# Minibinder variants against an Enterobacteriaceae tail fiber assembly protein

The target is a tail fiber assembly protein from Enterobacteriaceae.

Target sequence: MNTVIKEQKFFKDSAGVIFCIDIMEMNAESWGEEVQAGWQEISADEALLIANPPPTEEQLFEQVRAQKQALISEATAIIDPLKDALDGGYIDDADKPRLTEWQKYRYEVTKVDPGKPVWPPKPTE

Starting binder sequence: SKNEVARKEVYNILEKELLEKFKDYSRSDLRKIVNDEKLLREFAREFFEENRGAVKFYLPDMSEKGGFRLVYNFVKDMIRWHLKQ

All structures and binding effects described here are predicted by computation, not measured in the laboratory.

## Design 1: Phe74Tyr and Asp77Lys

In the starting binder, our first reference, both positions lie on helix 4. Phe74 rests against target Thr3 and Met26, while Asp77 touches target Met26, hydrogen-bonds to Asn27 and sits near the like-charged Glu34.

Predicted affinity is essentially unchanged, so the reference stays. Tyr74 keeps the same partners and Lys77 forms a salt bridge with target Glu34, but binder Tyr11 and Asn12 lose hold of target Thr3. Gains and losses may cancel.

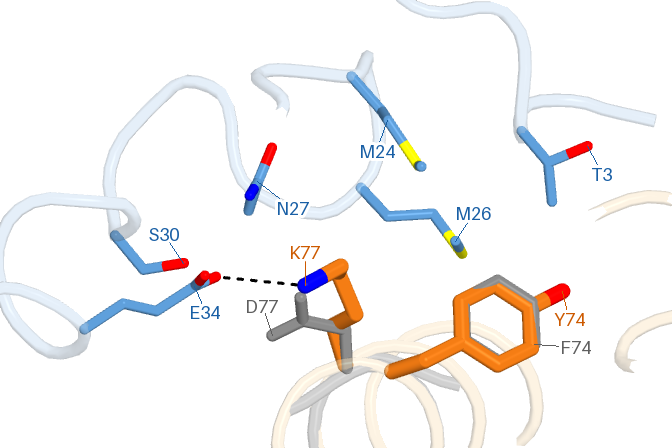
Phe74Tyr and Asp77Lys, with old side chains gray, new ones orange, and target residues including Thr3, Met26, Asn27 and Glu34 blue. In every panel, a dashed line is a polar contact in that particular model; the text follows the consensus of the predictions, so the two can differ.

## Design 2: Phe74Arg

Arginine replaces the ring lying against target Thr3 and Met26. Predicted affinity holds level, and Phe74 remains. Arg74 reaches target Met24 and pairs with Glu34, perhaps offsetting both the missing ring and the lost hydrogen bond between binder Asp77 and target Asn27.

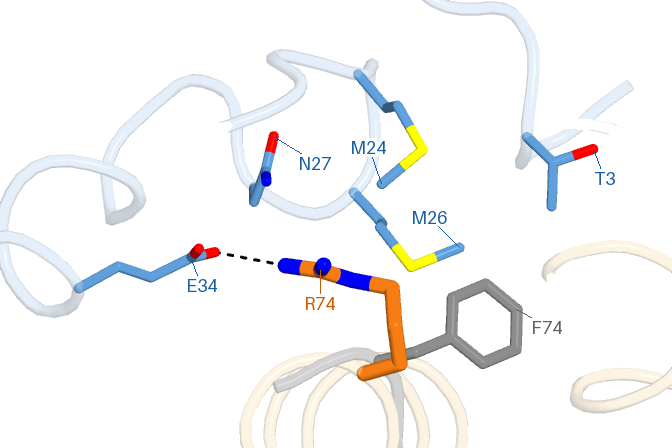
Phe74Arg beside target Thr3, Met24, Met26 and Glu34.

## Design 3: Tyr11Glu

Tyr11, on helix 1, nestles among target Thr3, Ile5, Asp22 and Met24, hydrogen-bonding to Asp22. With glutamate here, predicted affinity decreases, and the mutation is dropped. The variant cannot be placed reliably on the target, but exchanging a broad ring for a negative charge beside Asp22 is plausibly costly.

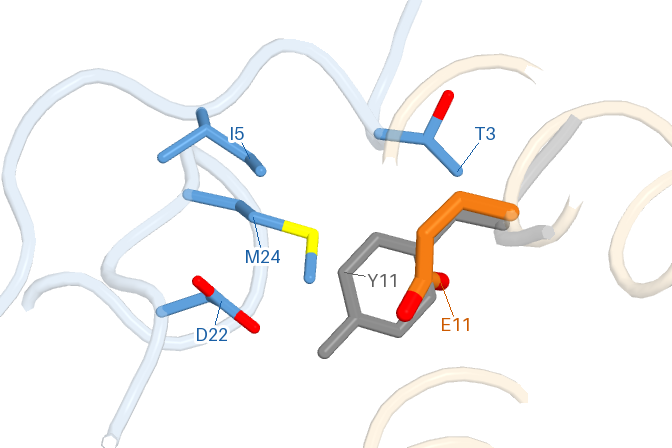
Tyr11Glu overlaid on the reference pose, with target Thr3, Ile5, Asp22 and Met24.

## Design 4: Arg80Met

Arg80, on helix 4, forms a salt bridge with target Glu33. Methionine leaves predicted affinity about where it was, and the reference stands. Met80 finds no lasting partner, which suggests that the bridge contributes little.

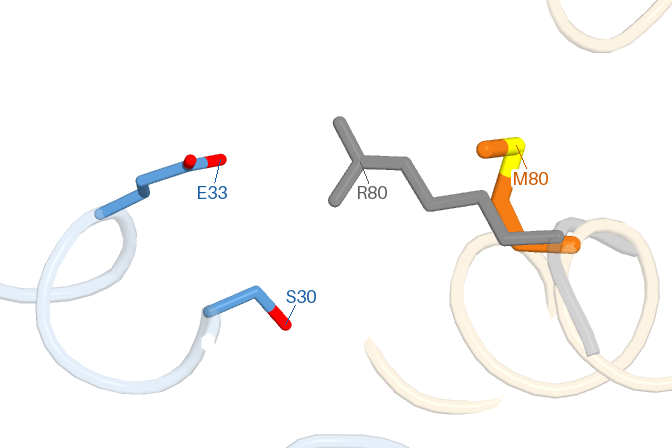
Arg80Met with target Ser30 and Glu33.

## Design 5: Glu4Ala and Arg69Glu

Glu4, on helix 1, lies against target Ile5 and Gln8, and Arg69, on helix 4, against target Phe19. There is no clear change in predicted affinity, and neither mutation is kept. Ala4 only grazes the same neighbors and Glu69 disengages, so neither original side chain seems to supply much.

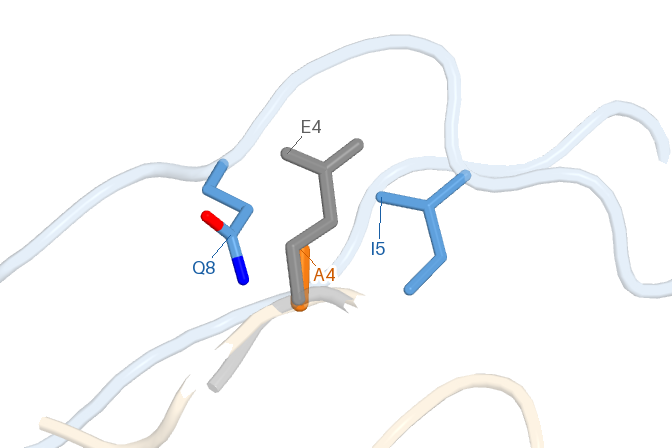
Glu4Ala beside target Ile5 and Gln8.

## Design 6: Arg7Lys

Arg7, on helix 1, lies along a target strand, hydrogen-bonding to the Cys20 backbone and forming a salt bridge with Asp22. Predicted affinity is similar with lysine, and Arg7 stays. Lys7 gives up target Cys20 and touches Ile5 but preserves the bridge, hinting that charge is the important feature.

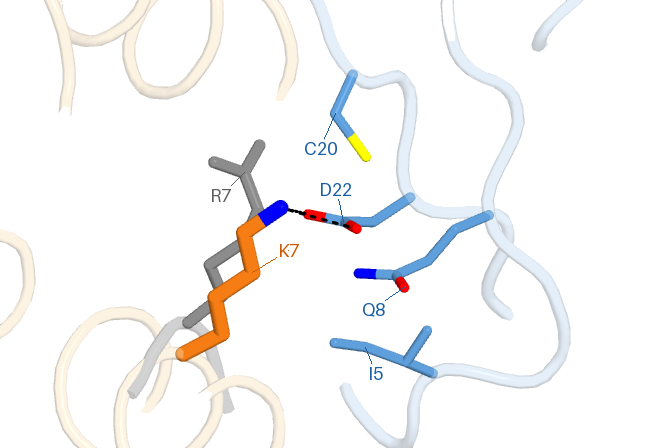
Arg7Lys with target Ile5, Gln8, Cys20 and Asp22.

## Design 7: Phe74Met and Arg80Ala

This pair replaces the ring against target Thr3 and Met26 and the arginine paired with target Glu33. Predicted affinity decreases, and both mutations are discarded. No dependable bound arrangement emerges, so contacts cannot explain the result. Each position has tolerated other substitutions, and the cost could come from either mutation or their combination.

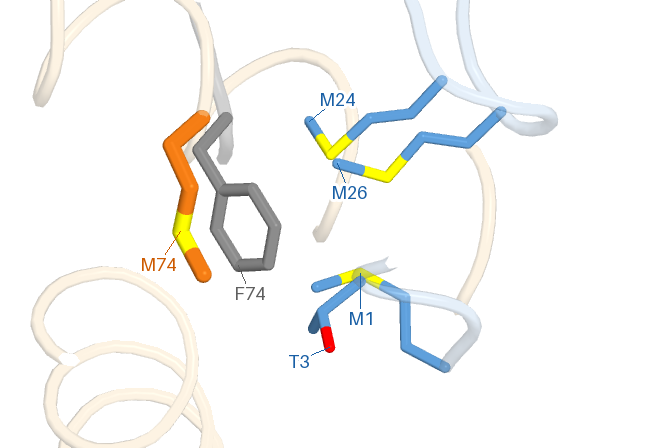
Phe74Met with target Met1, Thr3, Met24 and Met26.

## Design 8: Arg69Gly

Glycine removes the side chain that leans on target Phe19. Predicted affinity scarcely moves, leaving the reference in place. Gly69 makes no persistent contact, which supports the idea that this interaction is dispensable.

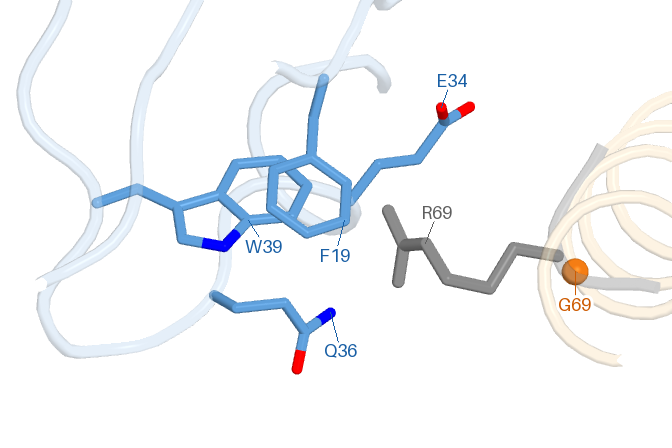
Arg69Gly with target Phe19, Glu34, Gln36 and Trp39.

## Design 9: Glu4Arg

This mutation reverses the charge of the residue beside target Ile5 and Gln8. Predicted affinity increases greatly, and the design becomes the reference.

Arg4 retains both neighbors and adds a hydrogen bond to the backbone of target Ile5. Arginine can donate to a backbone carbonyl, as the side chains of glutamate and alanine cannot. That may be why it helps when simply removing the acid in design 5 does not. Its charge may also suit this acidic target.

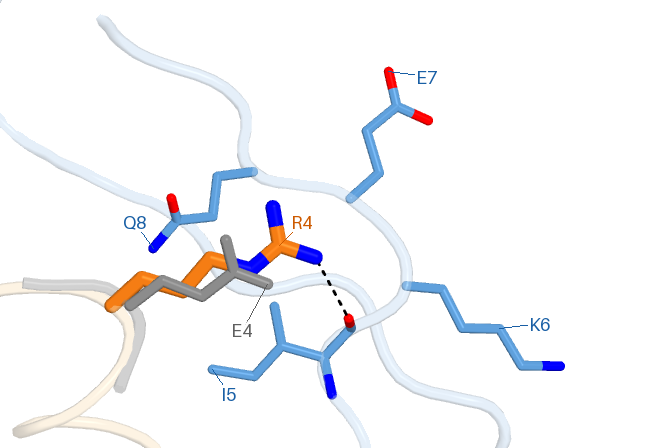
Glu4Arg alongside target Ile5, Lys6, Glu7 and Gln8.

## Design 10: Tyr11Pro and Arg80Glu

Tyr11 contacts target Thr3, Ile5, Asp22 and Met24, while Arg80 pairs with target Glu33. Mutating both brings a large decrease in predicted affinity, so design 9 remains the reference.

The docking is too uncertain to interpret. Proline removes the ring and probably distorts helix 1, and Glu80 could repel target Glu33. Designs 3 and 4 make position 11 the likelier cause, though the effects are not separated here.

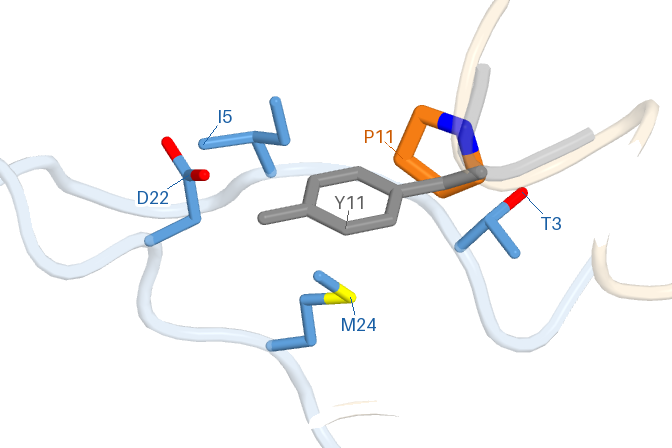
Tyr11Pro superimposed on the reference pose, with target Thr3, Ile5, Asp22 and Met24.

## Design 11: Arg7Ser and Glu15Leu

Arg7 holds target Cys20 and Asp22. Farther along helix 1, Glu15 touches target Thr3 and hydrogen-bonds to the Asn2 backbone. Predicted affinity decreases sharply, and the pair is set aside.

Ser7 has no stable partner, while Leu15 lies against target Met1 and Thr3. Binder Arg4 also leaves target Ile5 and Gln8 for Val17, suggesting that the helix shifts. Losing the salt bridge could be responsible, but leucine may contribute.

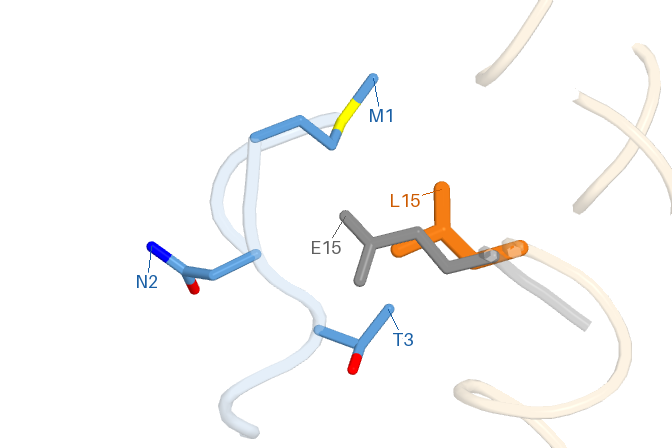
Glu15Leu near target Met1, Asn2 and Thr3.

## Design 12: Lys2Phe and Asp77Asn

Lys2, in the loop before helix 1, has no regular contact with the target. Asp77 meets target Met26 and Asn27, close to the negative charge of Glu34. Predicted affinity increases, and both mutations join Arg4 in the new reference.

Phe2 settles against target Phe10, Ile18, Cys20, Ala47 and Ala51, and its backbone hydrogen-bonds to target Gln8. Asn77 hydrogen-bonds to target Glu34. Covering a hydrophobic patch and relieving charge repulsion are both plausible benefits, but neither mutation is tested alone.

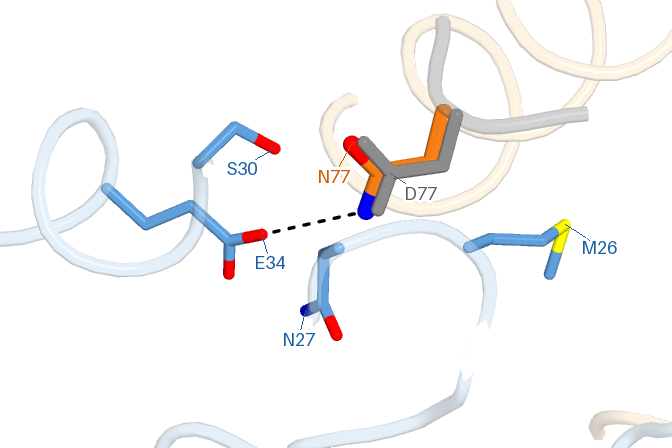
Asp77Asn with target Met26, Asn27, Ser30 and Glu34.

## Design 13: Lys8Gln

Lys8, on helix 1, only brushes target Thr3, Val4 and Ile5. Glutamine increases predicted affinity, making this design the reference.

The binder's new Gln8 fits against target Val4 and Ile5 and hydrogen-bonds to the backbone of Thr3 and Ile5. An amide can both donate and accept, which probably suits this loop's exposed main chain enough to outweigh the contacts that binder Tyr11 and Asn12 lose with target Thr3.

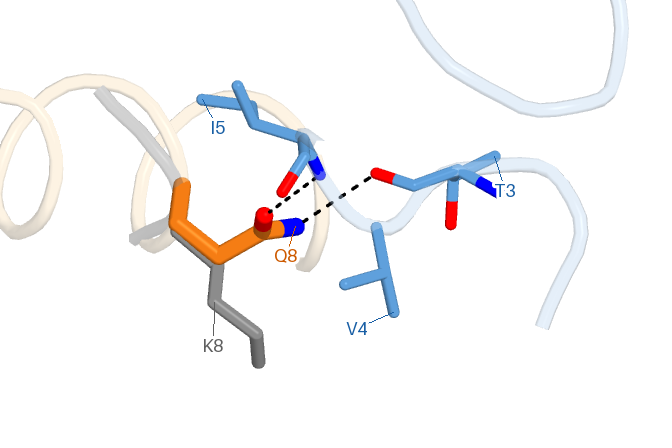
Lys8Gln beside target Thr3, Val4 and Ile5.

## Design 14: Glu15Asp

Glu15 now touches and hydrogen-bonds to target Thr3. Shortening it has little effect on predicted affinity, so glutamate stays. Asp15 keeps the contact without the hydrogen bond, which therefore appears to matter little.

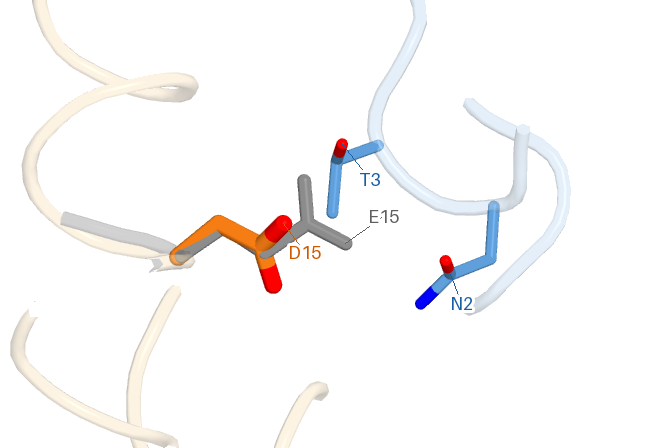
Glu15Asp with target Asn2 and Thr3.

## Design 15: Arg7Tyr

A neutral ring replaces the arginine bonded to target Asp22 and the Cys20 backbone. Predicted affinity decreases, and Arg7 is retained.

Tyr7 still touches target Cys20 but makes neither polar interaction, and binder Phe2 and Arg4 lose hydrogen bonds too. Since lysine is tolerated in design 6, the missing positive charge is the likeliest explanation.

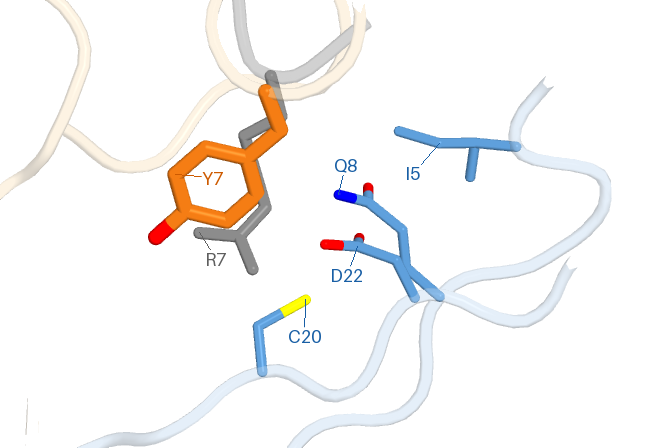
Arg7Tyr with target Ile5, Gln8, Cys20 and Asp22.

## Design 16: Glu15Tyr

Tyrosine takes the place of the glutamate hydrogen-bonded to target Thr3. Predicted affinity stays much the same, as does the choice of reference. Tyr15 rests on that threonine without the bond, again suggesting a permissive position.

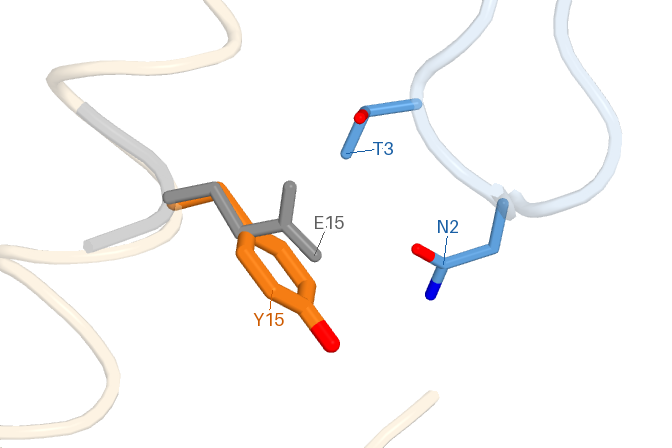
Glu15Tyr beside target Asn2 and Thr3.

## Design 17: Asn73Arg and Trp81Tyr

On helix 4, Asn73 touches target Glu34, and Trp81 spans target Asn2, Glu25 and Met26. The result is a decrease in predicted affinity, and neither mutation is adopted.

Arg73 hydrogen-bonds to the backbone of target Glu34, and Tyr81 to target Glu25. However, the smaller ring loses target Asn2, and binder Arg4 and Arg7 lose their bonds to the target backbone at Lys6 and Cys20. These losses may outweigh the gains, with either mutation potentially responsible.

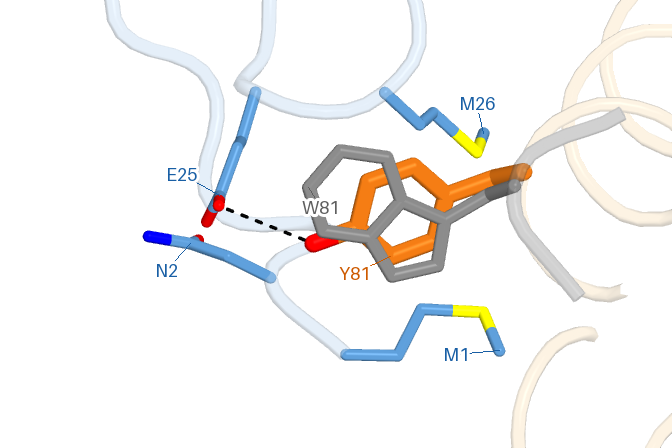
Trp81Tyr with target Met1, Asn2, Glu25 and Met26.

## What this target wants from a binder

The best design overall is design 13, which carries Lys2Phe, Glu4Arg, Lys8Gln and Asp77Asn. Its predicted affinity is far above that of the start, and its interface is modelled with confidence.

Final binder sequence: SFNRVARQEVYNILEKELLEKFKDYSRSDLRKIVNDEKLLREFAREFFEENRGAVKFYLPDMSEKGGFRLVYNFVKNMIRWHLKQ

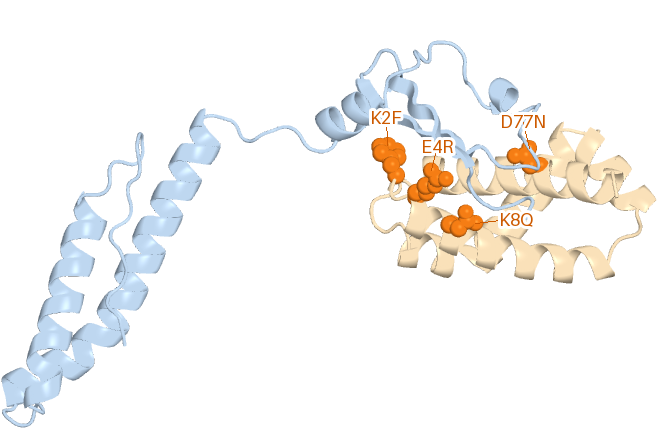
The final complex, with the target pale blue, the binder pale orange and side chains that differ from the start as orange spheres.

The predictions favor a helix 1 whose side chains hydrogen-bond to the target's N-terminal backbone: arginine at binder position 4 for target Ile5 and Lys6, and glutamine at position 8 for target Thr3 and Ile5. They also favor a positive charge at position 7 and tyrosine at position 11, both facing target Asp22.

Phenylalanine at position 2, over target Phe10, Ile18 and Cys20, is favored together with neutral asparagine at position 77, beside target Glu34. Binder Phe74, Met78 and Trp81 surround target Met26, although position 74 also accepts arginine. Positions 15, 69 and 80 tolerate the single substitutions tried.

The predictions argue against an acid, and probably proline, at position 11, and against losing the charge at position 7. They also disfavor combining Phe74Met with Arg80Ala, or Asn73Arg with Trp81Tyr.